Mutations in a nanobody modelled against a Dyadobacter DUF559 protein

A helix-borne phenylalanine offered the nanobody an aromatic face at a site that also included a proline, leucines and several charged residues. The target was a DUF559 domain-containing protein from Dyadobacter, possibly represented here by a single domain. Every structure described was computed, and every gain, loss or lack of change was an estimate from those models rather than a measurement.

Target sequence: MNRAQNFDLSVDGAQCHADRLKLESPIETLFIDAFEKYVSSKVEIYPQHEVQTPWGMFRLDFLLQLGEKRIAIECDGKDFHDAYRDEWRDALMLGSNLTDSIYRFRGKDLFWNVNDCVHLIYFYDKDLFNSRYQYNYSRLITEDLQERLDEDPFVDQETHWIDYAIRDENNRMTGMANLVIHRRCQADKKAFWNSLFSIAEQNHGASIEQLISLKERKP

Starting nanobody: QVQLQESGGGLVQAGGSLRLSCAASGNVLIPVIMGWYRQAPGKEREFVASITYGGRTDYADSVKGRFTISRDNAKNTVYLQMNSLKPEDTAVYYCAVQALLDVDTDEWEIYWGQGTQVTVSS

Backbone model:
Amino acid sequence: MNRAQNFDLSVDGAQCHADRLKLESPIETLFIDAFEKYVSSKVEIYPQHEVQTPWGMFRLDFLLQLGEKRIAIECDGKDFHDAYRDEWRDALMLGSNLTDSIYRFRGKDLFWNVNDCVHLIYFYDKDLFNSRYQYNYSRLITEDLQERLDEDPFVDQETHWIDYAIRDENNRMTGMANLVIHRRCQADKKAFWNSLFSIAEQNHGASIEQLISLKERKP
Amino acid sequence: QVQLQESGGGLVQAGGSLRLSCAASGNVLIPVIMGWYRQAPGKEREFVASITYGGRTDYADSVKGRFTISRDNAKNTVYLQMNSLKPEDTAVYYCAVQALLDVDTDEWEIYWGQGTQVTVSS
Repeated sequence: MNRAQNFDLSVDGAQCHADRLKLESPIETLFIDAFEKYVSSKVEIYPQHEVQTPWGMFRLDFLLQLGEKRIAIECDGKDFHDAYRDEWRDALMLGSNLTDSIYRFRGKDLFWNVNDCVHLIYFYDKDLFNSRYQYNYSRLITEDLQERLDEDPFVDQETHWIDYAIRDENNRMTGMANLVIHRRCQADKKAFWNSLFSIAEQNHGASIEQLISLKERKP
Repeated sequence: QVQLQESGGGLVQAGGSLRLSCAASGNVLIPVIMGWYRQAPGKEREFVASITYGGRTDYADSVKGRFTISRDNAKNTVYLQMNSLKPEDTAVYYCAVQALLDVDTDEWEIYWGQGTQVTVSS
């Protein structure tokens, strides 16, 4: 990773961004602006991380590394993605041990509710965060999210739907929000991505599109 | 449509100061990154400074410590305070704005100002 030595993370926490006006997605910028200041100084953040695989080169929006723990963050800001392609990509990343877990956020959730999105990372991966976050997050996140997580904080599913009311200054409901996150993890999910990865292992050199075609031909 | 209004350029003696501003208006959801580039005659356009909506700043090495970027999110306006100006800072300064247009489709664009001349006399 040719930018790791240019980051002096020992002083002020996880600082990994290019220091220039970015021509990349603004959604990625909104995420990292909200996230990095609460991350432990032991975490390395690698933006636009490229990984060569037997099925092509993948570019992660962010790779987080804490010792041996590796977490991918995907800011899915594009219009509707091909869900099958994303599932294959995640299966290849997890199956190849390139990451231990993957978070995927919708761009609109990052725009409207970035602090709540960051808190969902904290909920599953508390060791990434510094003490400032641990003492102050109740002032950053919505009360509605906290209540929702307190009621039923864990769903053994890859997709999390969190509906909560939007309230005005008089605590009156003025709308509804729905927050969507995909979290995939080696330790928690075997059957779903293992079956996809086993097909890919037999077809090195194939693209994801070719792998999808192979599976669709198998009734 | 997004429009950028730049102001604050001019002629100043070496060692002097100028403050540039750039206001973004029009059909934009949010200007996420605002910043400045400059171009001297016969040179390529080069990065000067940028600031994100969250307040993270970046500077070219040649201006670090002399220039300060800031923004007013309520007015969608970015400012560049240029102190200790040198003749080498003479250039046309361009405002650049990376604007998010639609969150559902992640539609965004980069907009450029028309430029404002900064001339530093020796």

Residues were numbered sequentially along each chain, not by an antibody scheme. Each variant was made from, and compared with, the best design up to that point, called the reference. The starting nanobody was the first reference.

L29S+D58N gave a predicted loss, and the variant could not be placed reliably on the target. In the reference, L29 in CDR1 lay against target F111, while D58 in CDR2 sat close to the like-charged target D19. Asparagine should have eased that repulsion, but serine gave up a hydrophobic contact, which may have cost more. The two effects were not separated.

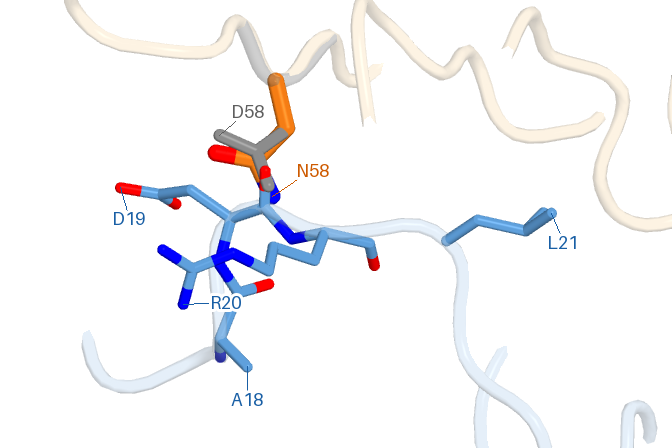
D58N near target A18, D19, R20 and L21, with the variant overlaid on the earlier pose, the old side chain in gray, the new one in orange and target residues in blue. Here and below, any dashes link polar atoms that lie close in one sampled model; the text counts only contacts that most of the models share.

L29G+D104G was predicted to bind more weakly, and no dependable pose emerged. Glycine removed the binder side chain that had met target F111, along with a CDR3 aspartate that only grazed target K78 and K108. Lost packing and added loop flexibility were both plausible causes.

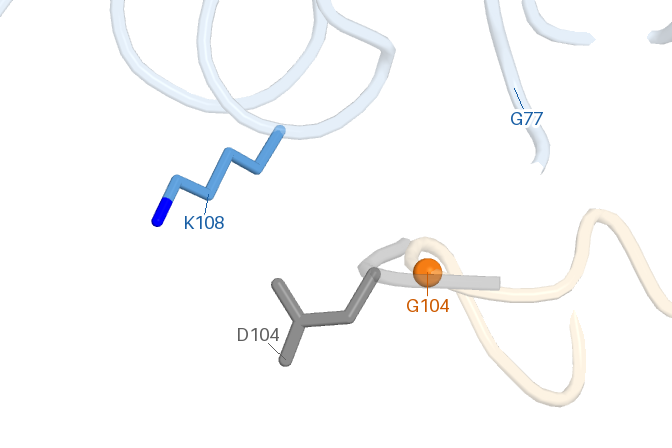
D104G beside target G77 and K108.

G54S left predicted binding about the same. The backbone of G54 in CDR2 had formed a hydrogen bond with target D33, and serine also bonded to that aspartate, in a shifted pose. A small polar side chain seemed to be tolerated without adding anything, and the reference was retained.

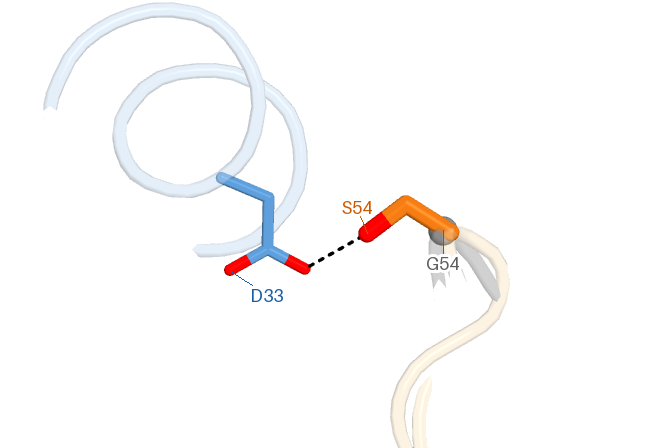
G54S and target D33, with the old binder overlaid on the new pose.

V32Y produced a large predicted loss. V32 in CDR1 had nestled against target P26, T29 and L30, whereas the tyrosine variant had no credible placement. A space suited to a compact, branched side chain probably could not accommodate a phenol ring.

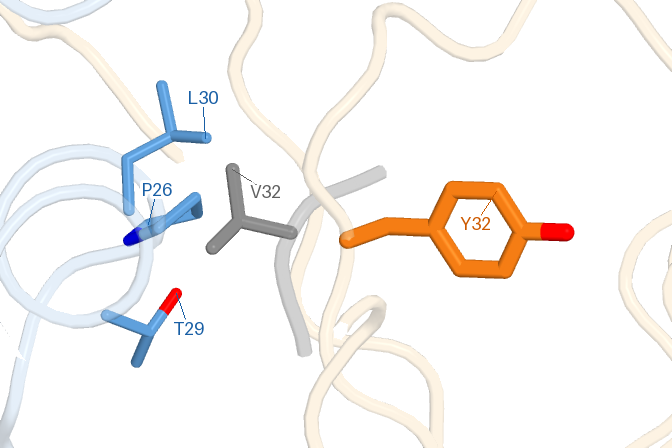
V32Y among target P26, T29 and L30.

For I33Q+T105K, the prediction was essentially unchanged. I33 in CDR1 had touched target L21 and T29. In a shifted pose, glutamine lost the leucine contact but stayed against T29 and formed a hydrogen bond with it, perhaps an even trade. T105 in CDR3 had only skimmed target G77 and K78, and lysine found no consistent partner. Neither mutation was carried forward.

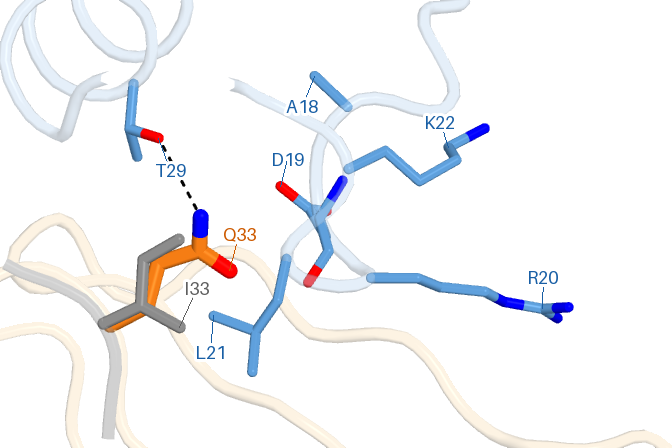
I33Q with target A18, D19, R20, L21, K22 and T29.

L29P+W108Y was predicted to bind much more weakly, with no trustworthy model of the complex. Binder L29 had contacted target F111, and W108 in CDR3 had covered the target stretch from L23 to P26. Proline may have distorted CDR1, or tyrosine may have fitted that stretch poorly. All the variants that replaced L29 had predicted losses, which suggested a role for the leucine, although each carried a second mutation.

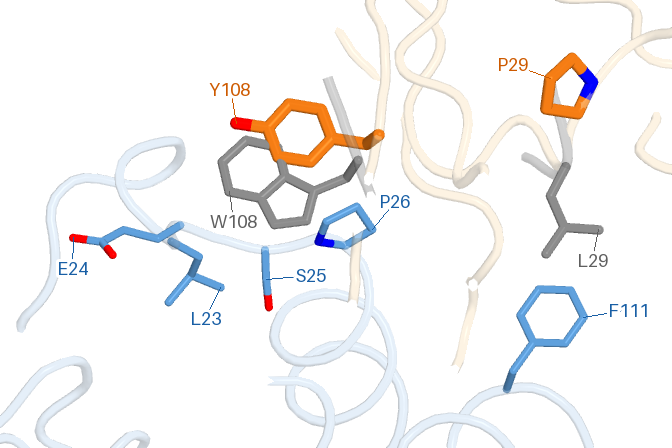
W108Y and L29P with target L23, E24, S25, P26 and F111.

A large predicted loss followed Q98H, and the binding geometry became uncertain. Q98 in CDR3 had made hydrogen bonds to the backbone of target K22 and E24 while resting against P26. Backbone groups demand a well-positioned partner, and the shorter, more rigid histidine probably could not reproduce the reach of the glutamine amide.

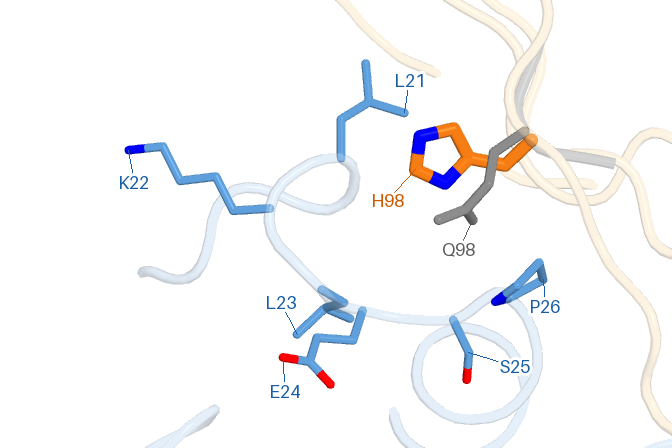
Q98H alongside target L21 through P26.

V103Q also weakened predicted binding sharply. V103 in CDR3 had pressed against target K108 and F111, and the glutamine variant did not settle into a reliable pose. An aromatic ring and the hydrocarbon stem of a lysine offer a largely nonpolar surface, which likely suited a compact nonpolar residue better than a longer amide.

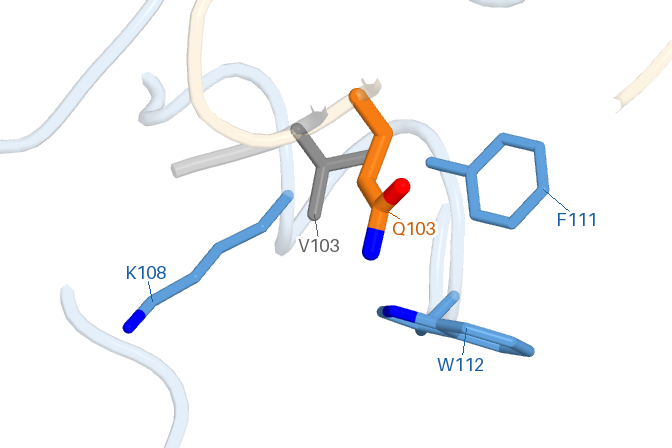
V103Q near target K108, F111 and W112.

With I110S, the nanobody was predicted to bind more weakly, and its position on the target was poorly defined. I110 in CDR3 had made only glancing contact with target L23, too little to explain the result. The isoleucine may have helped to support the loop itself.

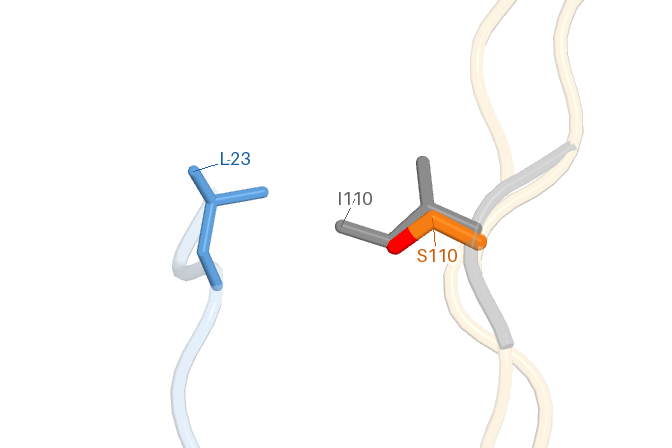
I110S and target L23, with the variant overlaid on the earlier pose.

T105N made no appreciable difference to predicted binding. Binder residue 105 stayed peripheral, brushing target K78 but no longer G77. Elsewhere, binder Q98 gained a hydrogen bond to the backbone of target L21, and binder I110 came to rest against the same leucine. The binder lost the hydrogen bond from D106 to target S25, and the packing of R56 against target D33 and of W108 against target E24. These changes apparently balanced, and the reference stood.

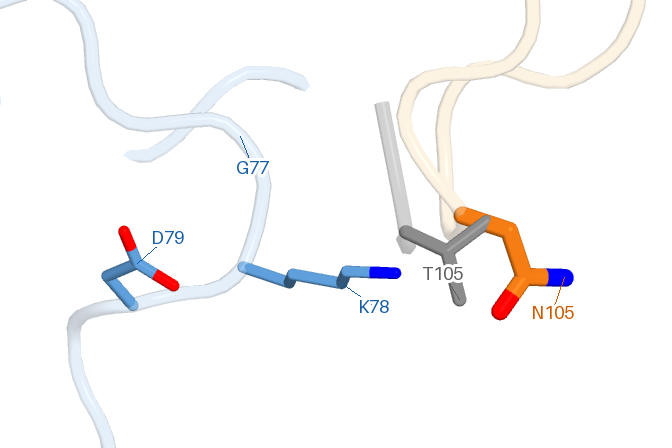
T105N next to target G77, K78 and D79.

I30L gave a predicted gain. The CDR1 isoleucine had touched only target F111, whereas leucine kept that contact and also reached the target's own L30. Moving the branch point one carbon outward probably let the side chain bridge these hydrophobic residues. Binder R56 no longer packed against target D33, but the balance was favorable, and this variant became the reference.

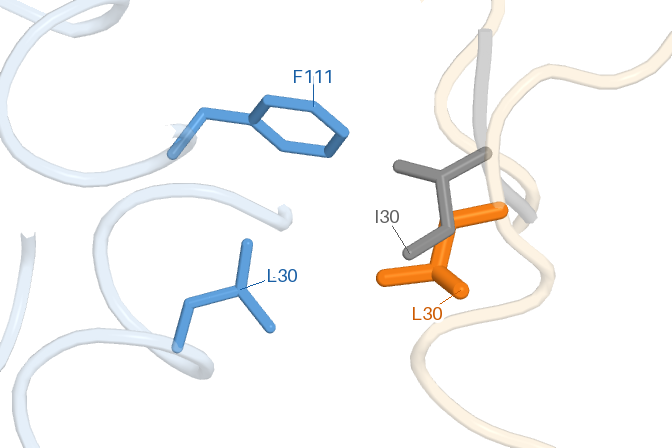
Binder mutation I30L with target L30 and F111.

L100R+D104E led to a large predicted loss and left no convincing pose. L100 in CDR3 had lain against target P26 and F111, while binder D104 lightly touched target G77, K78 and K108. Placing a long, charged arginine in a nonpolar contact was the likelier cause, although the more conservative glutamate mutation was not tested alone.

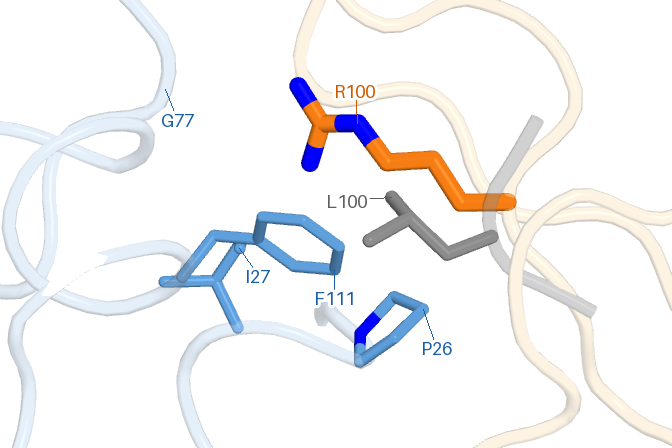
L100R near target P26, I27, G77 and F111, with the variant overlaid on the earlier pose.

W108V was predicted to bind far more weakly. In the current reference, binder W108 spread across target E24, S25 and P26 and formed a hydrogen bond with the E24 backbone. The valine variant could not be positioned with confidence, probably because so small a side chain could not replace the broad aromatic face.

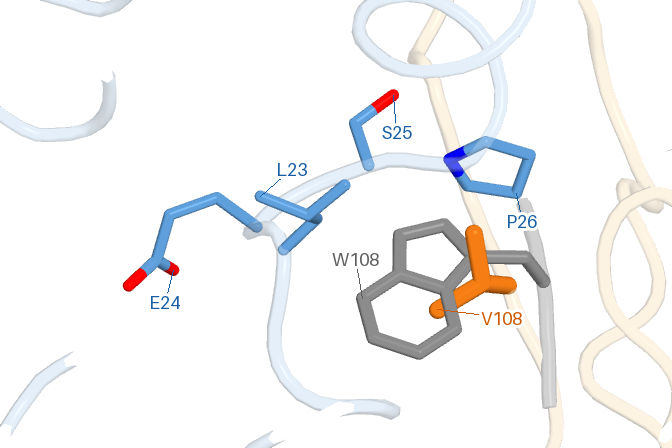
W108V beside target L23, E24, S25 and P26, with the variant overlaid on the earlier pose.

V103P+W108F was predicted to bind more tightly and became the reference. Proline kept the valine's contacts with target K108 and F111 and may have stiffened CDR3. Phenylalanine gave up the tryptophan's hydrogen bond and its contacts with target E24 and S25, but stayed against P26 and reached K22. New contacts also formed between binder I33 and target E24, binder Y37 and target H17, and binder D104 and target K108. Neither mutation could be credited alone. The result suggested that the tryptophan's hydrogen bond was dispensable, and that the earlier loss with tyrosine might have reflected its hydroxyl or the accompanying L29P.

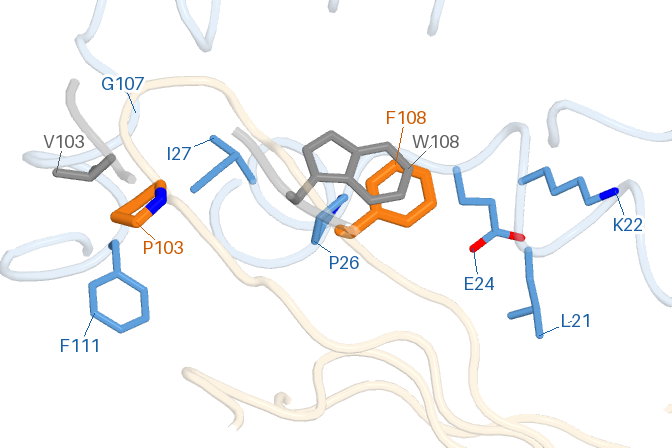
W108F and V103P with target L21, K22, E24, P26, I27, G107 and F111.

I110L caused a large predicted loss. In this reference, binder I110 contacted target L21 and K22, whereas leucine retained only K22 and the pose shifted. Together with the serine result, this suggested that the position depended on isoleucine's particular shape as well as its hydrophobicity. The mutation was not kept.

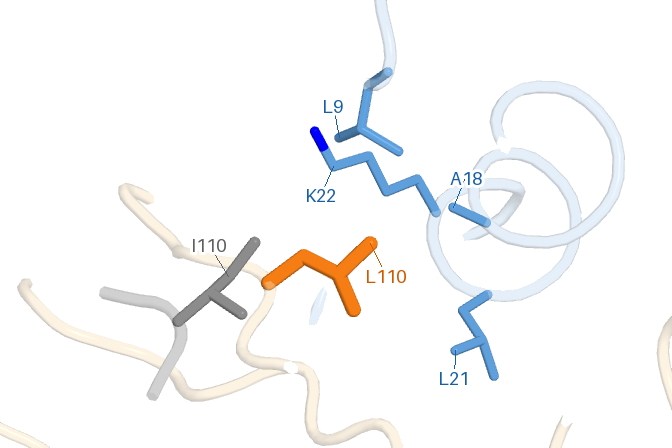
I110L near target L9, A18, L21 and K22.

The best design overall carried I30L+V103P+W108F. It showed a large predicted gain over the starting nanobody, and its interface was modelled with moderate confidence.

Final nanobody: QVQLQESGGGLVQAGGSLRLSCAASGNVLLPVIMGWYRQAPGKEREFVASITYGGRTDYADSVKGRFTISRDNAKNTVYLQMNSLKPEDTAVYYCAVQALLDPDTDEFEIYWGQGTQVTVSS

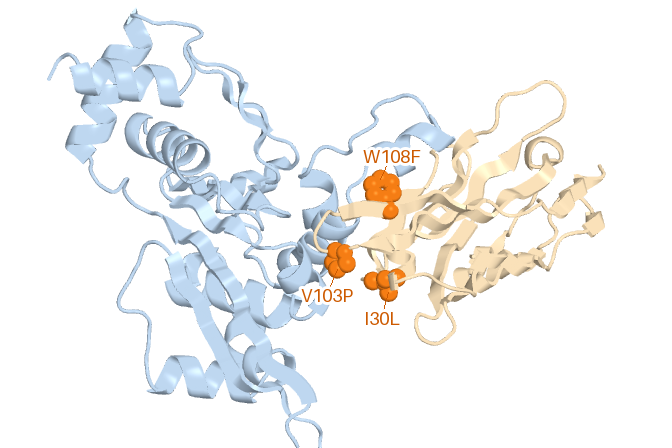
The final complex, with the target in pale blue, the binder in pale orange and the side chains that differ from the start as orange spheres.

Overall, the predictions favored closely fitted nonpolar side chains around target F111 and P26. In the best design, the binder surrounded F111 with leucines at 29, 30 and 100 and proline at 103, and met P26 with L100, a compact valine at 32 and an aromatic ring at 108. Isoleucine was preferred at binder position 110, against target L21 and K22. Polar anchoring came from binder Q98, which bonded to the target backbone at L21 and E24, and from CDR2, where T52 and the G54 backbone bonded to target D33. Binder R56 formed salt bridges with target D33 and E36, and binder D58 with target R20. Binder positions 33, 54 and 105 tolerated the polar mutations tried, without predicted benefit. The models argued against bulk at binder position 32, histidine at 98, glutamine at 103, a small side chain at 108 and serine or leucine at 110. On the weaker evidence of paired mutations, they also disfavored giving up the binder's L29 or placing a charge at 100.